Binding an exposed loop on 9097_t:CDS:1 with an antibody Fv

How does an antibody hold a site that is both greasy and polar? On our target, the Gigasporaceae protein 9097_t:CDS:1, a loop presented a tryptophan beside an asparagine and a lysine, with acidic residues nearby. A binder had to cover that large ring while finding partners for the polar groups around it. Every structure and outcome here was predicted by a model, and none was verified by experiment.

The target: MTDPTLYSDKFITVTSKNLIIKNYYFPFAGSLTIPLTEIDSVDNAEDLNLWMLSMKEWGMGLSNIWFALDFTRSFLPKDKIGIVTVKNGWIRKGFSVKDVAGIDTLKSAWRDNADNQ

The starting Fv: VH: QVQLQQSGPGLVKPSQTLSLTCGISGDSVSSSGYIWNWLRQSPSRGLEWLGRTAYIGFWLNDYAVSMKSRITINPDTSRNQFSLQLNSVTPEDTAVYYCARTDFDFLLGRMSGIDVWGRGTLVTVSS VL: QSVLTQPPSASGTPGQRVTISCSGSSSINGRYNVNWYQQVPGKPPKLLIYYNDKRASGVSDRFSGSKSGTSASLAISGLQSEDEADYYCEAMDRRDGAQVFGGGTKLTVL

A model of the two together, with the target as the first chain:
């Protein structure tokens, strides 16, 4: 019943039970909702040592990461670029945050979920 | 009912290119929700996944790291098939080769198990 | 390290329950999902279990899968002579999306 918002910006919303990645699907910019129980890993681009040339403003980058829309991503520091994988996931999910706290909140909410411990 | 029909030569000389084709009946190679794989099996190496192709609004391919320099998988929508090319083969590439299908949850980008297998093609690499 | 380890063999008598283990050297906190396949000699593998514990369509409820921590198990209850086959576990390596198979377990029904 209760699913309070823990973090929100123009790119993502993190609730106690879900990650919502805004502007994910091309071309109509539909959102992707991922239950936190389905998440296998949460990283940032620095953690994965990603090159900026491997990332896209919208769409498929290298290493099978589909990036939600952000026209400014190539200029962001790598710790403001999040990468999520789902259990048995082939297509990894890339997104930006306005504040690194967005990724930290996601990691904390993901760890607090019983299925992820 | 989906069936996979494999074809290709069973004998290849060292340093040449191994080429196999997998025809699909009962479904389309470009159907969303499916991933099309090549695998192989030998007594010394067991089951090995070689690579995959899928249509997700465009074609996406992945290859096993050990194979990336030598392998190509190509879909062919007009013939409803997908092919394997493995370059510069050696006797260590001798195996039974399988084409196979994986069910794919399109919304989450999540793979299930490999649920449909071709019958297999023994390919021997020998002079 | 994308290695899945299975015992090379297992055996049981008709009517018994047998389990086959699968452990991944790259598993952390039990986050990998494991699939199981049966291979009868001369035939391709057949999917039995996916996502650790889900039976594929048409698979007998004598087959069940489980996962605890970094280890997965396939259990076969009410063992029958036709269960004599090779059994493989498989998981996806999350680093590169590769499918990784175990070395296989040869099940003998005594």
């Amino acid at each position: 019943m209760t699913d309070p918002t823990l973090y929100s910006d123009k790119f993502i919303t993190v609730t106690s039970k879900n990650l919502i990645i805004k502007n994910y699907y091309f071309p109509f910019a539909g959102s992707l909702t991922i239950p936190l129980t389905e998440i296998d890993s949460v990283d940032n681009a620095e953690d994965l040592n990603l090159w900026m040339l491997s990332m896209k403003e919208w769409g498929m980058g290298l290493s099978n990461i589909w990036f939600a829309l952000d026209f400014t991503r190539s200029f962001l520091p790598k710790d403001k670029i999040g990468i999520v994988t789902v259990k048995n996931g082939w297509i990894r999910k890339g997104f930006s945050v306005k504040d690194v706290a967005g990724i930290d909140t996601l990691k904390s909410a993901w760890r607090d979920n019983a299925d992820n411990q | 009912q989906v069936q996979l029909q494999q074809s290709g030569p069973g004998l290849v000389k060292p340093s040449q290119t191994l080429s196999l084709t997998c025809g699909i009946s009962g479904d389309s190679v470009s159907s969303s929700g499916y991933i099309w794989n090549w695998l192989r099996q030998s007594p010394s190496r067991g089951l090995e996944w070689l690579g995959r192709t899928a249509y997700i609004g465009f074609w996406l391919n992945d290859y096993a790291v050990s194979m990336k320099s030598r392998i190509t998988i190509n879909p062919d929508t007009s013939r409803n098939q997908f092919s394997l090319q493995l370059n510069s083969v050696t006797p260590e590439d001798t195996a039974v080769y399988y084409c196979a299908r994986t069910d794919f949850d399109f919304l989450l980008g999540r793979m299930s198990g490999i649920d449909v297998w071709g019958r297999g093609t023994l390919v021997t690499v020998s002079s | 390290q994308s290695v899945l380890t299975q015992p090379p063999s297992a055996s049981g008598t008709p009517g018994q329950r047998v389990t086959i283990s699968c452990s991944g050297s790259s598993s952390i906190n039990g986050r990998y999902n494991v699939n199981w396949y049966q291979q009868v000699p001369g035939k391709p593998p057949k999917l039995l279990i996916y996502y650790n514990d889900k039976r594929a369509s048409g698979v007998s409820d004598r087959f069940s899968g489980s996962k605890s921590g970094t280890s997965a198990s396939l259990a076969i209850s009410g063992l029958q002579s036709e269960d004599e086959a090779d059994y493989y576990c498989e998981a996806m390596d999350r680093r590169d999306g590769a499918q990784v198979f175990g070395g296989g377990t040869k099940l003998t029904v005594l």

Binder residues are marked HC or LC, for heavy or light chain, and numbered sequentially along each chain. At the start, the heavy chain surrounded target Trp90, its CDR-H3 made backbone hydrogen bonds to that loop, and the light chain approached target Asn88 and Asp40.

1. The first mutant combined HC Ala54Gly, Phe58Tyr and Gly109Pro, and its predicted affinity fell far below that of the starting design. The model could not place it reliably. HC Ala54 had touched target Trp90, HC Phe58 had covered target Met60 and Trp66, and HC Gly109 had bonded to the backbone of target Trp90 and Ile91. Proline lacks an amide hydrogen and restricts the backbone, making it a natural suspect, although the other replacements may have contributed.

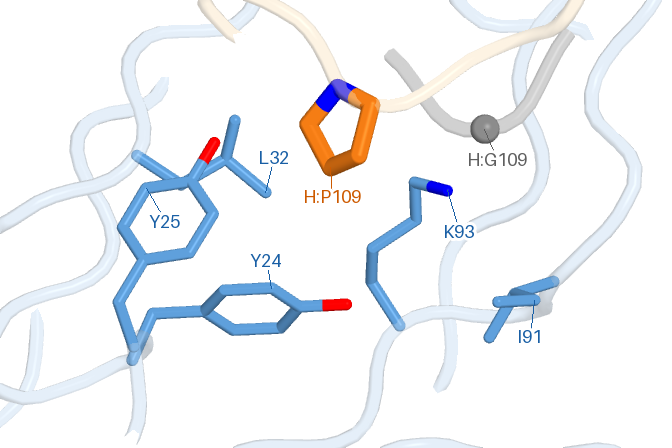
HC Gly109Pro near target Tyr25, Ile91 and Lys93, with the old side chain gray, the new one orange and target residues blue. In every panel, a dashed line is a polar contact in that particular model; a bond that most other predictions lack is treated as absent in the text.

2. HC Arg110Tyr with LC Met92Leu probably impaired binding severely, according to the model. Again, no dependable binding geometry emerged. HC Arg110 had formed a salt bridge with target Glu38, which neutral tyrosine cannot do. LC Met92 had lain against target Asn88 and Gly89, where branched leucine might fit less easily.

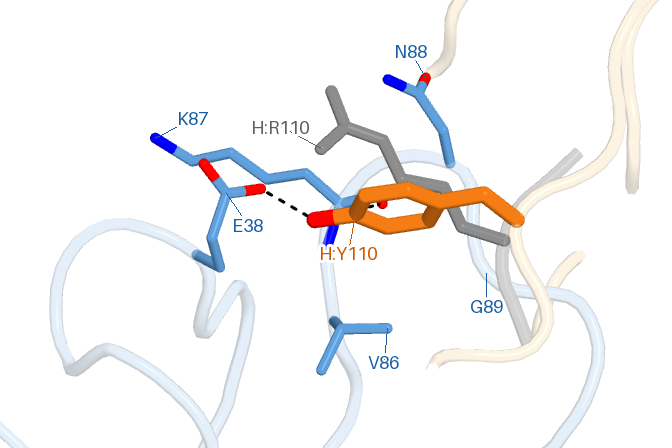
HC Arg110Tyr with target Glu38, Lys87 and Asn88.

3. All told, the mutant with HC Ile56Leu, HC Arg110Lys and LC Gly97Tyr was predicted to bind more strongly, and it became the current lead. HC Leu56 settled against target Ile91, which isoleucine had only grazed. HC Lys110 kept the salt bridge to target Glu38, though it lost contact with target Lys87. In CDR-L3, where glycine had made no lasting contact, LC Tyr97 reached target Asn64 and Trp90 and hydrogen-bonded to target Arg92. That added surface plausibly helped, but its share could not be separated.

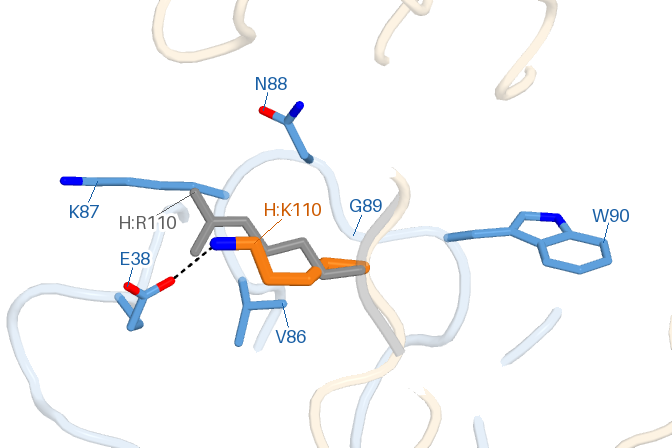
HC Arg110Lys with target Glu38, Lys87 and Asn88.

4. With HC Gly33Asn and LC Asn33Leu installed, the Fv was expected to be a superior binder, and both replacements were carried forward. HC position 33, in CDR-H1, stayed clear of the target. In CDR-L1, LC Leu33 gave up asparagine's hydrogen bonds to target Asn88 and rested against both Lys87 and Asn88, while HC Lys110 also gained contact with target Lys87. Perhaps covering the hydrocarbon stem of that lysine was worth more than hydrogen bonds that competed with water.

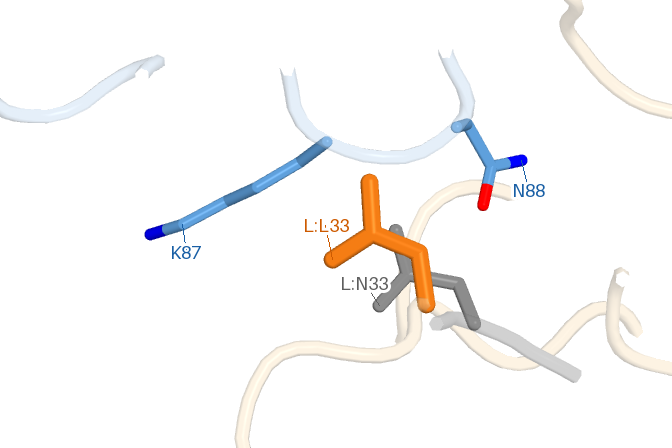
LC Asn33Leu with target Lys87 and Asn88.

5. In our calculations, HC Arg52Ser with LC Met92His was predicted to weaken binding greatly relative to the current lead. HC Arg52 had flanked target Trp90, which the short serine scarcely reached. LC His92 still met target Asn88 but lost Gly89, and LC Tyr97 traded its packing against target Trp90 for Arg92. The pocket around the tryptophan appeared to have opened.

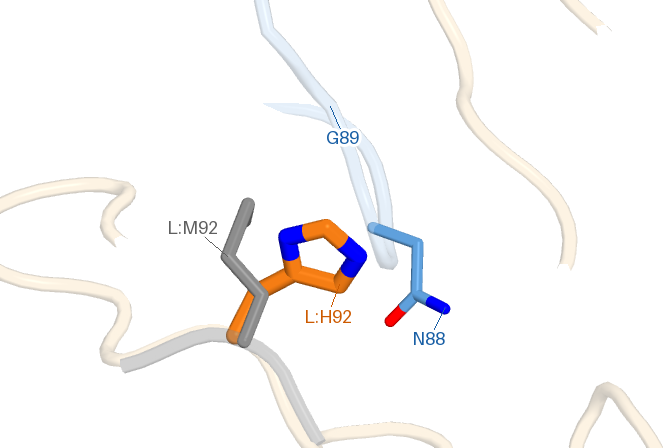
LC Met92His with target Asn88 and Gly89.

6. It seemed from the predictions that HC Phe104Met with LC Leu33Phe was unfavorable to binding. HC Phe104, in CDR-H3, had leaned on target Trp90, whereas methionine only brushed it. LC Phe33 reached the same target residues as leucine, Lys87 and Asn88. Losing an aromatic neighbor of the tryptophan was the visible change, though the bulkier LC residue could also have mattered.

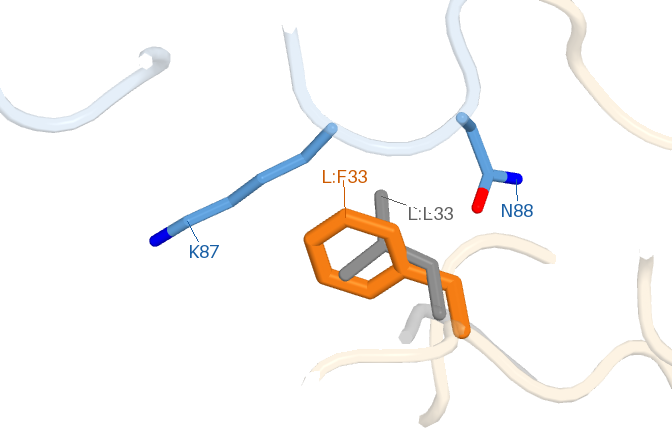
LC Leu33Phe with target Lys87 and Asn88.

7. The next mutant restored two starting residues, through HC Leu56Ile and LC Leu33Asn, and its computed affinity decreased. Isoleucine this time held the contact with target Ile91. LC Asn33 regained a hydrogen bond to target Asn88, but both it and HC Lys110 lost touch with target Lys87, and HC Met111 lost a backbone hydrogen bond to target Asn88. This supported a preference for leucine at LC 33 without isolating it.

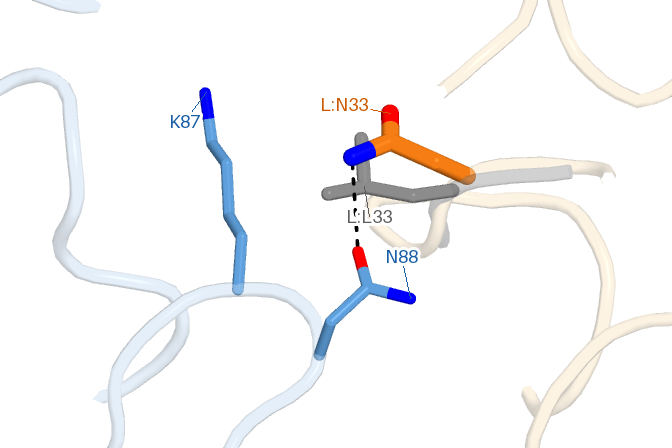
LC Leu33Asn with target Lys87 and Asn88.

8. HC Leu108Val with LC Leu33Trp probably impaired binding badly, by the model's estimate. HC Val108 kept the backbone hydrogen bond to target Lys93 and added contact with target Val86, while LC Trp33 still met target Lys87 and Asn88. These contacts did not explain so large a drop. Tryptophan may have been too bulky, or beta-branched valine may have strained CDR-H3.

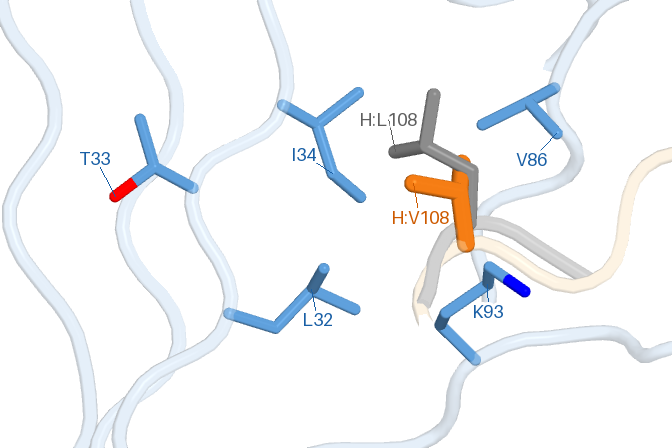
HC Leu108Val with target Ile34, Val86 and Lys93.

9. All told, the mutant with HC Ile35Val and LC Ile28Phe was computed to bind more strongly, and it took over as the current lead. HC Val35, in CDR-H1, touched target Trp90 as isoleucine had. LC position 28 made no stable contact before or after, but its neighbor LC Asn29 gained a hydrogen bond to target Asp40. A subtle shift of CDR-L1 was one possible explanation, and a better fit around the tryptophan was another.

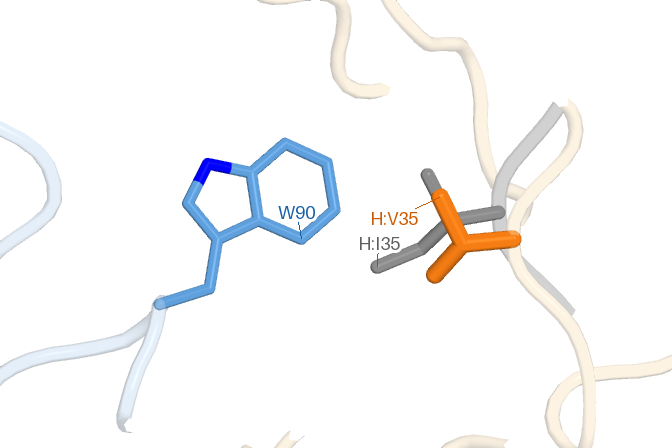
HC Ile35Val with target Trp90.

10. With HC Leu60Asn and LC Tyr51Arg installed, the Fv was predicted to be a far inferior binder. HC Asn60, in CDR-H2, still lay against target Trp90, but offered a polar amide in place of hydrocarbon. LC Tyr51 had skimmed target Asn88, and arginine found no regular partner. Despite some new contacts elsewhere, HC Phe58 lost target Trp66 and HC Leu108 lost target Ile34 and Glu38, suggesting a wider disturbance.

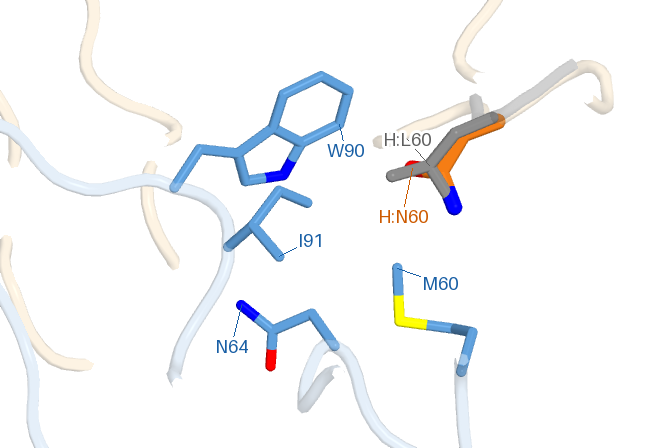
HC Leu60Asn with target Met60, Trp90 and Ile91.

11. In our calculations, HC Phe58Leu with HC Leu108Glu was predicted to weaken binding sharply. HC Leu58 lost target Trp66 and hardly reached Met60. HC Glu108 retained the backbone bond to target Lys93 but shed leucine's packing against target Ile34 and Glu38, perhaps because the two carboxylates repelled each other. LC Asn29 also lost its bond to target Asp40, and small gains elsewhere evidently did not compensate.

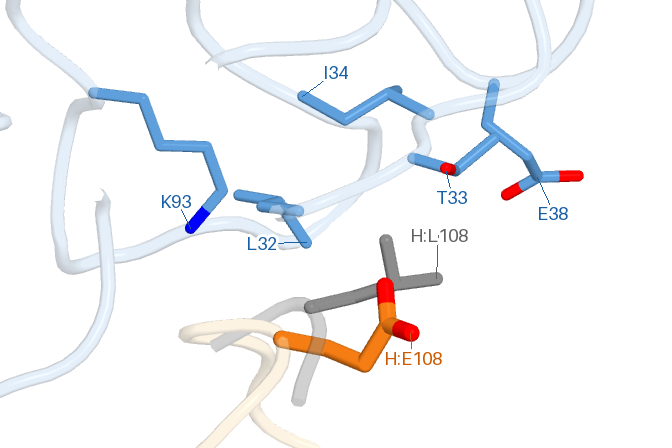
HC Leu108Glu with target Ile34, Glu38 and Lys93.

12. It seemed that HC Ser32Asn with HC Met111Ile was largely inconsequential for predicted binding, so the current lead stayed. HC position 32 remained off the interface. HC Ile111 preserved methionine's backbone hydrogen bonds to target Asn88 and its contact with target Trp90. Either hydrophobic side chain apparently served while the main chain held its place.

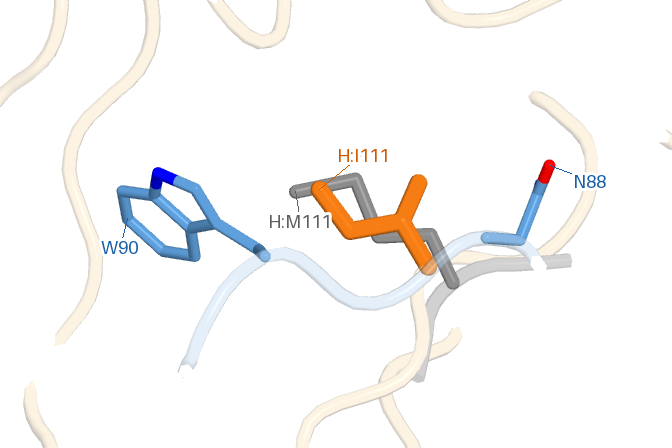
HC Met111Ile with target Asn88 and Trp90.

13. This mutant carried HC Leu60Phe, HC Phe104Tyr and LC Tyr97Arg, and its modelled affinity decreased. HC Phe60 spread from target Trp90 onto Met60, Asn64 and Ile91, but HC Tyr104 left Trp90 and only grazed Ile91. LC Arg97 still touched target Trp90, yet put a positive charge beside target Arg92, where tyrosine had made a hydrogen bond. HC Gly109 also lost its backbone bond to target Ile91. Repulsion and these losses may have outweighed the broader packing.

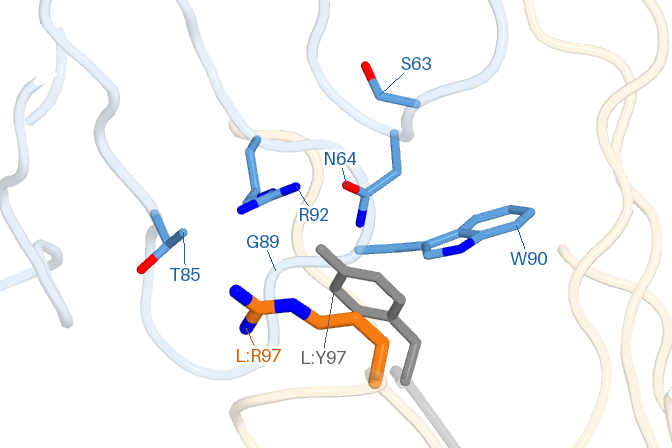
LC Tyr97Arg with target Asn64, Trp90 and Arg92.

14. LC Asn29Asp, Arg31Ile and Leu33Ile together probably impaired binding, in the model's assessment. LC Asp29 lost the hydrogen bond to target Asp40, as one might expect between acids. LC Ile31 still touched Asp40, but lacked arginine's salt bridge, its bond to that residue's backbone and its reach to target Lys87 and Trp110. LC Ile33 kept target Asn88 but lost Lys87. CDR-L1 had apparently lost both charge complementarity and coverage.

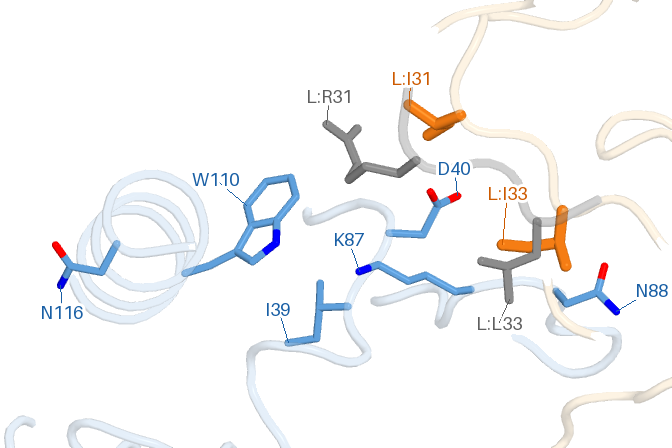
LC Arg31Ile and Leu33Ile with target Asp40, Lys87, Asn88 and Trp110.

The best design overall was mutant 9, carrying HC Gly33Asn, Ile35Val, Ile56Leu and Arg110Lys with LC Ile28Phe, Asn33Leu and Gly97Tyr. It was predicted to bind far better than the starting design, with moderate confidence in the modelled interface.

Its sequence: VH: QVQLQQSGPGLVKPSQTLSLTCGISGDSVSSSNYVWNWLRQSPSRGLEWLGRTAYLGFWLNDYAVSMKSRITINPDTSRNQFSLQLNSVTPEDTAVYYCARTDFDFLLGKMSGIDVWGRGTLVTVSS VL: QSVLTQPPSASGTPGQRVTISCSGSSSFNGRYLVNWYQQVPGKPPKLLIYYNDKRASGVSDRFSGSKSGTSASLAISGLQSEDEADYYCEAMDRRDYAQVFGGGTKLTVL

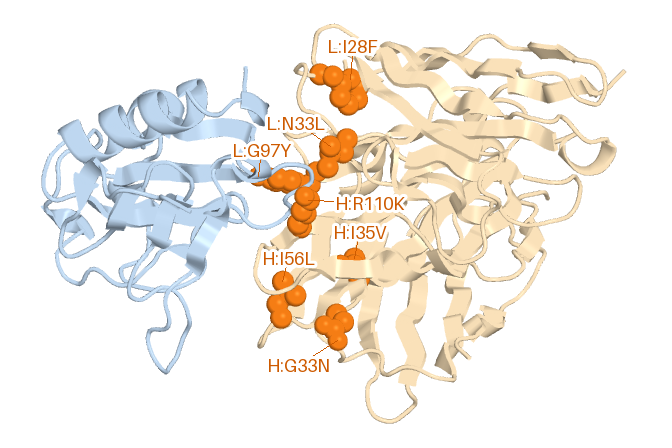
The whole final complex, with the target pale blue, the binder pale orange and side chains that differ from the start as orange spheres.

So what did this target want? Since replacements always came in groups, each preference remained an inference. The predictions favored enclosing target Trp90 with hydrophobic side chains at HC 35, 60 and 111, phenylalanine at HC 104 and the long arginine at HC 52. They favored keeping the CDR-H3 backbone bonds, with glycine at HC 109, alongside leucine at HC 108 against target Ile34 and phenylalanine at HC 58 over target Met60 and Trp66.

Around that core, they favored a positive charge at HC 110 for target Glu38, and LC Asn29 and Arg31 for target Asp40, which LC Arg94 also engaged. LC Leu33 and Met92 suited the stretch from target Lys87 to Gly89, and LC Tyr97 spanned target Trp90 and Arg92. They argued against proline in the bonded stretch of CDR-H3, aromatic bulk at LC 33, a short polar residue at HC 52 or 60, and like charges facing target Glu38, Asp40 or Arg92.